Side-chain edits in a minibinder against a viral dioxygenase domain

The surface that the binder covers is a stretch of beta strands and adjoining loops, bearing both nonpolar and charged side chains. It belongs to the Fe2OG dioxygenase domain of the RNA replication protein of Grapevine virus A. All structures and outcomes described here are computed, and none has been measured.

Target sequence: SYDHCLIQRYTAGGSIGFHADDEPCYLPGGSVVTVNLHGDATFEVKENQSGKIEKKELHDGDVYVMGPGMQQTHKHRVTSHTDGRCSITLRNKT

Starting binder, 92 residues: MRDEVFFVISSNGVDIEFAFIDGKFVVPLERPDNELHIARLSDEALEFFRAVADEHSEPSEEGQGEFVVRFRNYVFKIKADGDDVKIELITA

Predicted starting complex, target first:
Amino acid sequence: SYDHCLIQRYTAGGSIGFHADDEPCYLPGGSVVTVNLHGDATFEVKENQSGKIEKKELHDGDVYVMGPGMQQTHKHRVTSHTDGRCSITLRNKT
Amino acid sequence: MRDEVFFVISSNGVDIEFAFIDGKFVVPLERPDNELHIARLSDEALEFFRAVADEHSEPSEEGQGEFVVRFRNYVFKIKADGDDVKIELITA
Repeated sequence: SYDHCLIQRYTAGGSIGFHADDEPCYLPGGSVVTVNLHGDATFEVKENQSGKIEKKELHDGDVYVMGPGMQQTHKHRVTSHTDGRCSITLRNKT
Repeated sequence: MRDEVFFVISSNGVDIEFAFIDGKFVVPLERPDNELHIARLSDEALEFFRAVADEHSEPSEEGQGEFVVRFRNYVFKIKADGDDVKIELITA
């Protein structure tokens, strides 16, 4: 189950370097679900051990799920292509 | 009495269901561990999440607040406290 919801809006060209959603307040090993709205983005996930990157294009109405354990074994980066893009992210808090 | 709303999201032939129970989203964890899944929202789920985003549309909605989202015959109360958001189903 998910008991935390984060709503964010972005500008085009905005990007954060590769990171994990592993803050102490989140349940370790929990899944992360993100709904992408009102714009396009490029989603990249990098496996820590191999350095291999999987790259996906997100459009309005797409959702991505990073499964259990992924925040401990991978990092991800999202680059916004549309002003006003919105994300709704569901997580578990401890 | 149950406070349940279900949404179905398909990912590579695997349906991901959302249930809203006691102010929490519940997703079955039957997916393979340590994998990325990409899916397209159904029209129903998209309508719900668009309504949530539209009600919380101002970028600087910091601190506390309550607002209401109507979705079909359901009414949700959404409480924001900084970056924490809780969603409660209120029967329409």

Each mutant is made from, and compared with, the best design so far, called the reference. Edits are always in the binder.

1. Phe49Trp and Val52Tyr enlarge two side chains in helix 1. Their original contacts are unknown, because the starting binder cannot be placed reliably on the target. The calculation disfavors the mutant. Its position is also uncertain, so contacts offer no explanation.

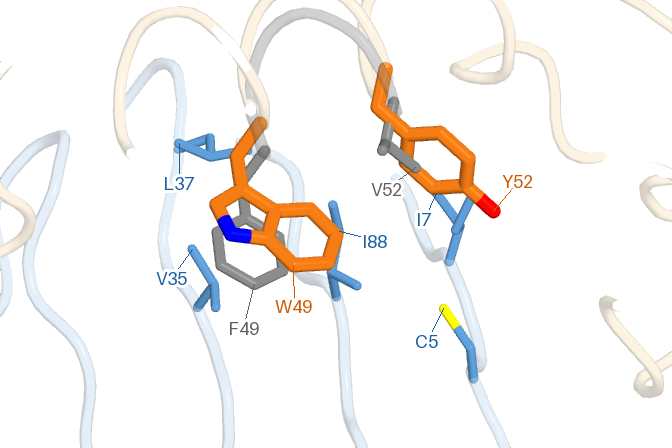
Phe49Trp and Val52Tyr near target Val35, Leu37 and Ile88, with old side chains gray, new ones orange and target residues blue. In every panel, a dashed line is a polar contact in that particular model; the description keeps to bonds found in a majority of the models.

2. Asp33Ala removes a loop charge, and His56Met puts a flexible nonpolar side chain in helix 1. Neither original residue has an assignable partner. Predicted affinity is about the same, the binding mode remains unresolved, and the starting design stays the reference.

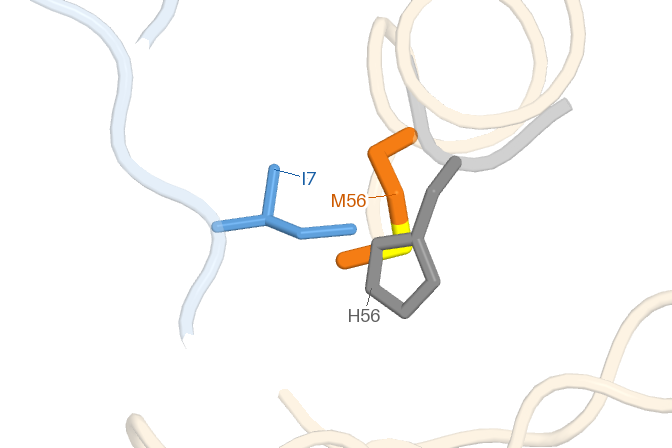
His56Met beside target Ile7.

3. Lys86Leu replaces a charged residue of strand 7, likewise without known contacts. The modelled interface improves, and this mutant becomes the reference. The binder now has a defined position, with Leu86 against target Asp3 and His4. Leucine suits a beta strand and is cheaper to bury than lysine, which may help this edge settle on the target.

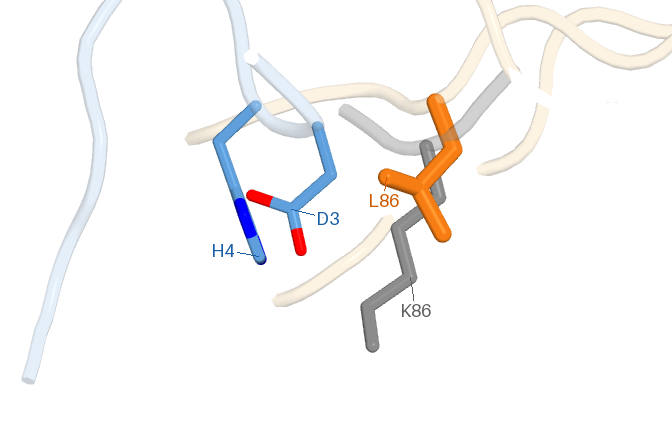
Lys86Leu with target Asp3 and His4.

4. Arg40Glu reverses a charge in strand 4 that pairs with target Asp62. Asp84Glu lengthens a strand 7 residue that touches target His4 and Cys5 and forms salt bridges with Arg91 and Lys93. Predicted affinity is much lower, and the binder can no longer be placed with confidence. Repulsion between Glu40 and target Asp62 is a plausible cause, although both edits may contribute.

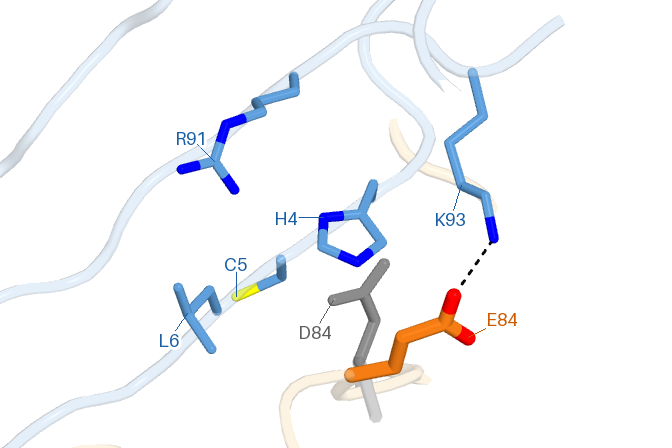
Asp84Glu among target His4, Cys5, Arg91 and Lys93.

5. Ala39Leu alters a strand 4 residue whose backbone hydrogen-bonds to that of target Val63, while Ser57Phe alters a helix 1 residue hydrogen-bonded to target Arg9. The pair is predicted to improve binding and is carried forward. Leu39 keeps the backbone bond and reaches target Val65, and Phe57 lies across target Ile7, Gln8, Arg9 and Cys86. Burying more nonpolar surface probably outweighs the lost hydrogen bond, but the credit cannot be divided.

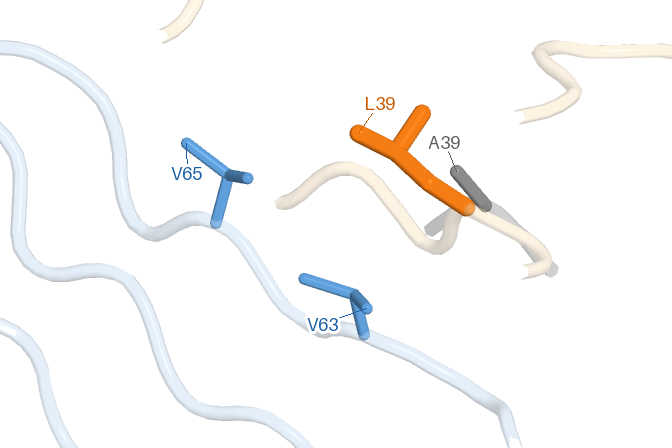
Ala39Leu with target Val63 and Val65.

6. Asp33Glu extends a loop residue that grazes target Pro68, and Leu46Asp puts a charge in helix 1 where leucine rests against target Asp60 and Gly61. The calculation shows no clear preference, so the reference stands. Glu33 still only grazes its partner, and Asp46 merely brushes Gly61. Binder Ile16 and Phe18 gain nonpolar contacts, perhaps offsetting losses elsewhere.

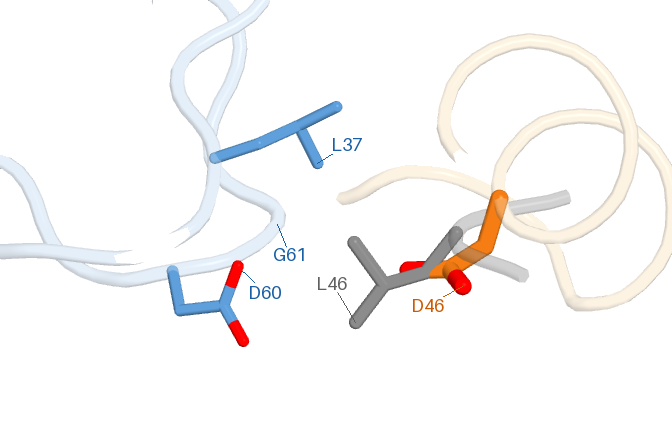
Leu46Asp near target Leu37, Asp60 and Gly61.

7. Asp84Thr removes the carboxylate that pairs with target Arg91 and Lys93, from a residue also touching His4 and Cys5. The modelled interface deteriorates. Thr84 retains only target His4, and binder Leu86 loses its contact with that histidine. A neutral side chain cannot form the salt bridges, which probably matters in this reference.

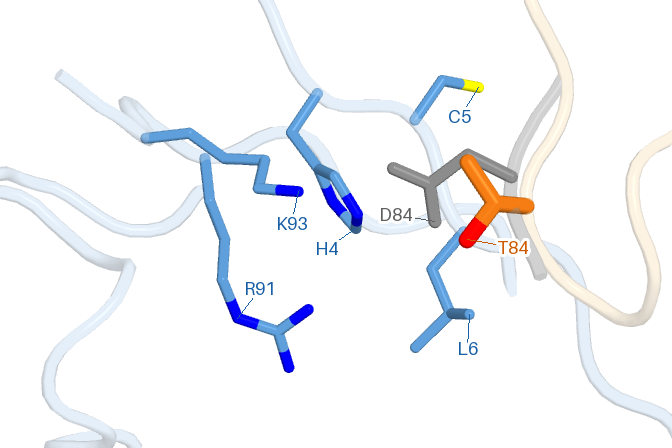
Asp84Thr beside target His4, Cys5, Arg91 and Lys93.

8. Arg50His changes a helix 1 residue that touches target His38 and forms a salt bridge with Asp60. Val85Arg changes a strand 7 residue that sits against target Cys5 and Ile7, backbone-bonded to the former. Predicted affinity hardly moves, and neither edit is kept. His50 hydrogen-bonds to target Asp60 and adds contact with Leu37, while Arg85 retains only the backbone bond. Gains and losses may cancel.

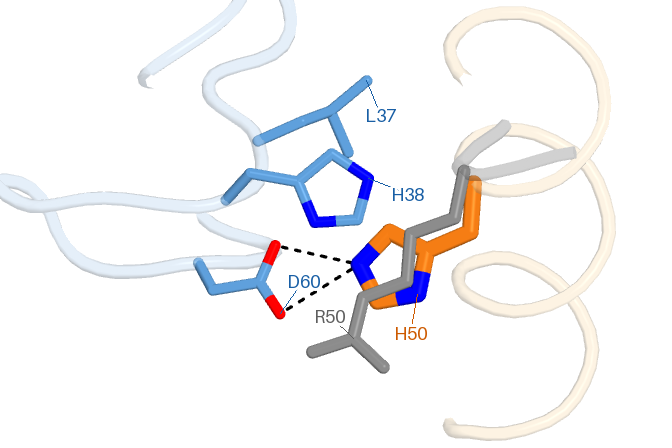
Arg50His with target Leu37, His38 and Asp60.

9. Leu36Asn and Arg40Met both lie in strand 4. The leucine touches target Phe43 and Lys56; the arginine contacts target Gly61, bonds to the Asp60 backbone and pairs with Asp62. The mutant is neither favored nor disfavored, leaving the reference in place. Asn36 hydrogen-bonds to target Tyr64, and Met40 has no stable partner. The salt bridge thus appears dispensable here, possibly because binder Ile87 gains a backbone bond to target Asp3.

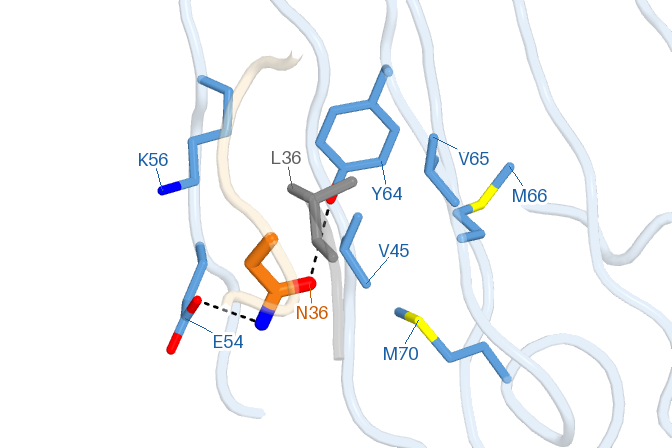
Leu36Asn near target Lys56, Tyr64 and Met70.

10. Asp84Glu, this time alone, adds a methylene group to the residue touching target His4, Cys5, Arg91 and Lys93. This edit is predicted to impair binding. Glu84 keeps target His4 and the Lys93 salt bridge but loses Cys5 and Arg91. Since the charge is unchanged, the longer side chain probably fits this arrangement less well.

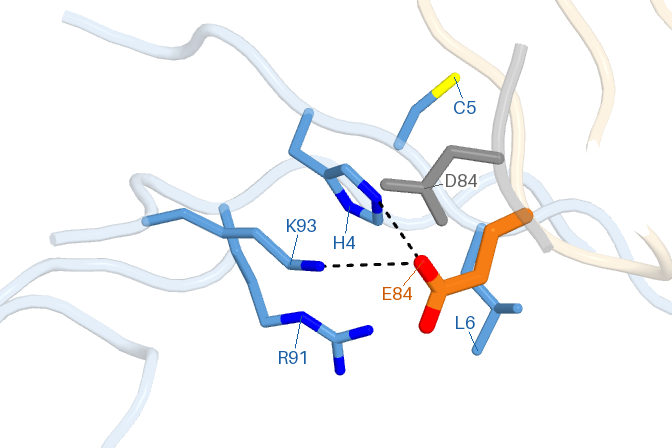
Asp84Glu with target His4, Cys5, Arg91 and Lys93.

11. Asn34Ala shortens a loop residue that hydrogen-bonds to target Thr73 and the Met70 backbone. Phe49Arg replaces a helix 1 ring nestled against target Val35, Leu37 and Ile88. The calculation strongly disfavors the mutant and finds no dependable placement for it. Putting a charge on a nonpolar patch is probably costly, though the loss of asparagine's hydrogen bonds could also be responsible.

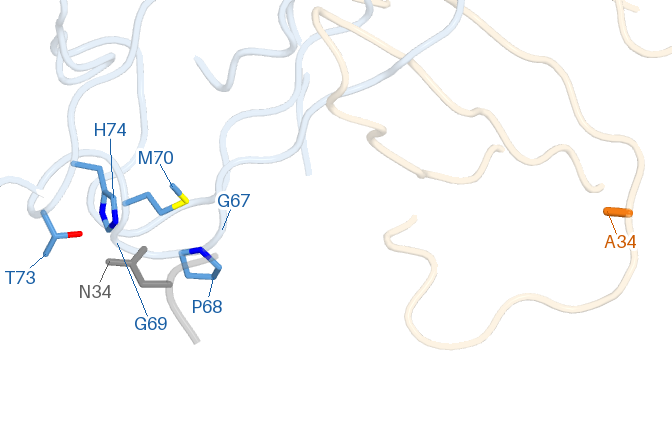
Asn34Ala, overlaid on the reference pose, near target Pro68, Met70 and Thr73.

12. Phe25Tyr adds a hydroxyl to a strand 3 residue that touches target Cys5 and Leu90 and is backbone-bonded to Tyr2. Ala53Met enlarges a helix 1 residue facing target Cys86. Predicted affinity is far lower, with no trustworthy binding mode. Methionine may crowd a tight space, or the hydroxyl may be buried without a partner; this mutant cannot distinguish the two.

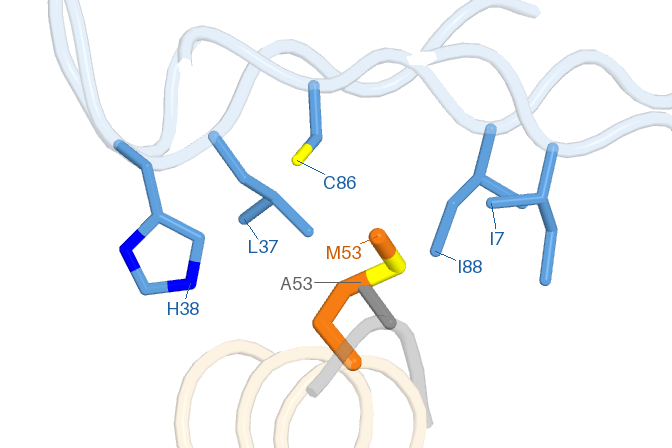
Ala53Met near target Ile7, Leu37, Cys86 and Ile88.

13. Pro28Arg in strand 3 and Ala80Arg in strand 6 replace residues with no lasting target contact. The calculation favors the mutant, which becomes the reference. Neither arginine engages the target, so direct contacts do not explain the gain. Binder Val27 now hydrogen-bonds through its backbone to target Asp3 and touches Leu90, while binder Phe25 loses its bond to target Tyr2. Removing proline, which lacks a backbone NH, may let the strand rearrange.

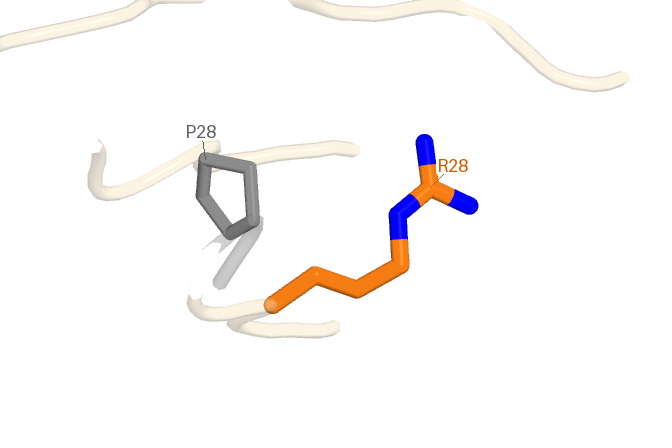
Pro28Arg, with the earlier binder overlaid on the new pose and no target residue close enough to draw.

14. Leu29Val shortens a strand 3 residue touching target Val65. In strand 4, Leu36Val alters a contact with target Phe43, and Ile38Phe one with Lys56 and Tyr64. Predicted affinity is higher, and all three edits are carried forward. The old partners remain, while Val29 adds target Ser31, Val36 adds Met70 and Phe38 adds Phe43. The smaller residue at 36 may make room for the ring to join the target's aromatic pair, but no edit is tested alone.

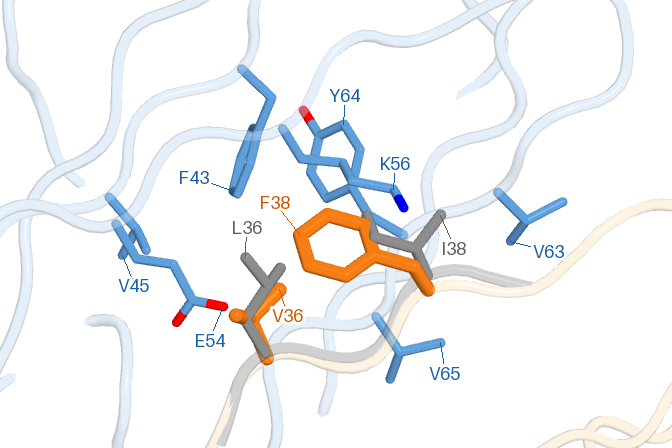
Leu36Val and Ile38Phe with target Phe43, Lys56 and Tyr64.

15. Glu35Trp changes a loop residue backbone-bonded to target Gly67. In helix 1, Leu46Arg replaces a residue skimming target Leu37, Asp60 and Gly61, and Phe57Gln removes the ring lying over target Ile7, Gln8, Arg9 and Cys86. The modelled interface is about as good as before, and the reference is retained. Trp35 keeps the backbone bond and reaches target Glu54 and His74, Arg46 pairs with target Asp60, and Gln57 disengages. The new contacts may simply compensate for the missing ring.

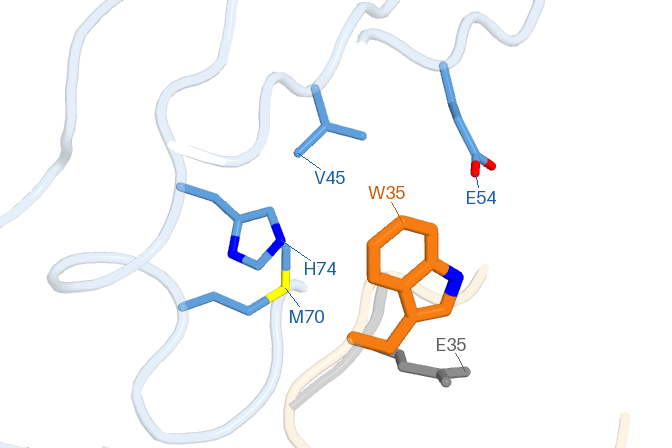
Glu35Trp near target Glu54, Met70 and His74.

16. Val26Ser alters a strand 3 residue in marginal contact with the target's first three residues. Asp84Thr replaces an aspartate that now only touches and hydrogen-bonds to target His4. Together they are predicted to improve binding, giving a new reference. Ser26 remains peripheral, Thr84 stays against target His4, and binder Lys24 gains a salt bridge with target Asp3. Unlike in mutant 7, Asp84 has no salt bridges to lose, which may explain the different result, although Val26Ser could supply the gain.

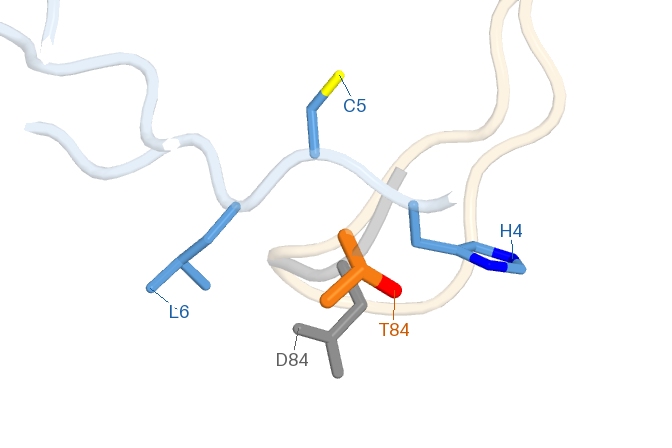
Asp84Thr beside target His4, Cys5 and Leu6.

17. Asp33Glu lengthens the loop residue brushing target Gly67 and Pro68, and His37Tyr changes a strand 4 residue backbone-bonded to target Val65. The modelled interface deteriorates sharply. Tyr37 keeps that bond and adds side-chain contact with Val65, but binder Ile9, Ile16 and Lys24 lose interactions with target Val63, Val33 and Asp3, respectively. Asp33Glu was tolerated in mutant 6, so suspicion falls on the bulkier tyrosine, though the background has since changed.

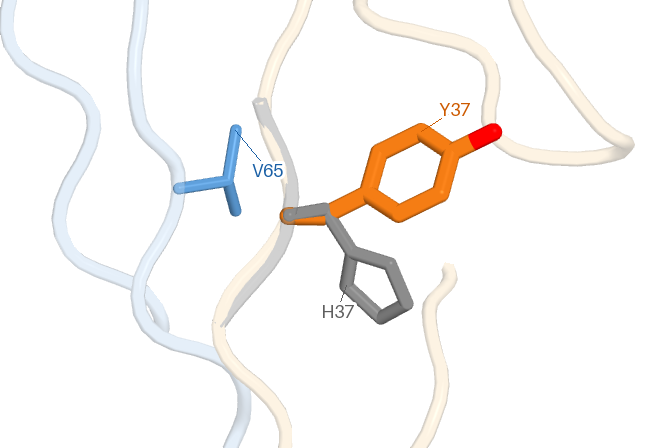
His37Tyr beside target Val65.

18. Lys24Ala removes the strand 3 side chain paired with target Asp3, and Leu39Phe enlarges the strand 4 residue backbone-bonded to target Val63. Predicted affinity is essentially unchanged, and the edits are not kept. Ala24 still touches target Asp3, and Phe39 keeps the backbone bond while covering target Val63 and Val65. That gain may be balanced by the lost salt bridge and the loss of binder Glu35's bond to target Gly67.

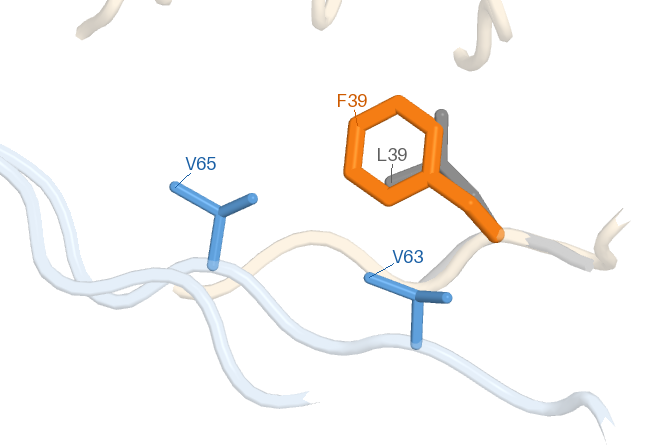
Leu39Phe with target Val63 and Val65.

The best design is mutant 16, which carries Val26Ser, Pro28Arg, Leu29Val, Leu36Val, Ile38Phe, Ala39Leu, Ser57Phe, Ala80Arg, Asp84Thr and Lys86Leu. The calculation strongly favors it over the starting binder and models its interface with confidence.

Final binder: MRDEVFFVISSNGVDIEFAFIDGKFSVRVERPDNEVHFLRLSDEALEFFRAVADEHFEPSEEGQGEFVVRFRNYVFKIKRDGDTVLIELITA

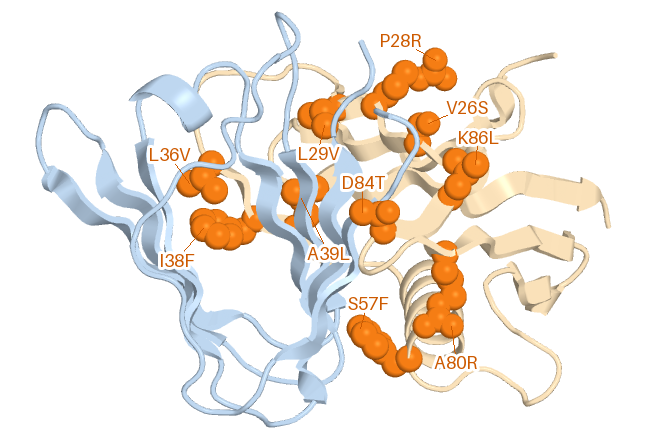
The final complex, with the target pale blue, the binder pale orange and side chains that differ from the start as orange spheres.

On this target, the predictions favor a binder that pairs with exposed backbone on two sides. Binder residues 35, 37, 39 and 41 bond to target Gly67, Val65, Val63 and Gly61, while residues 83 and 85 bond to target Ile7 and Cys5. Between and around these pairings, the models favor nonpolar side chains: binder Ile9, Ile16, Phe18, Phe25, Val27 and Val29 over target Val33, Val63, Val65 and Leu90, and binder Phe49 against target Val35, Leu37 and Ile88. Favored designs also have a small branched residue at 36 and a ring at 38 beside target Phe43, a ring at 57 near target Ile7, and leucines at 39 and 86, the latter being the only edit to help on its own.

Binder Lys24, Arg40 and Arg50 complement target Asp3, Asp62 and Asp60, though each can be replaced without net predicted cost alongside another edit. Position 84 depends on context: aspartate is preferred while it reaches target Arg91 and Lys93, and threonine is acceptable in a design where it does not. The calculations argue against glutamate there. Less certainly, since these edits come in pairs, they also disfavor a negative charge at 40, a charge at 49, loss of Asn34, and extra bulk at 25, 37, 49, 52 or 53.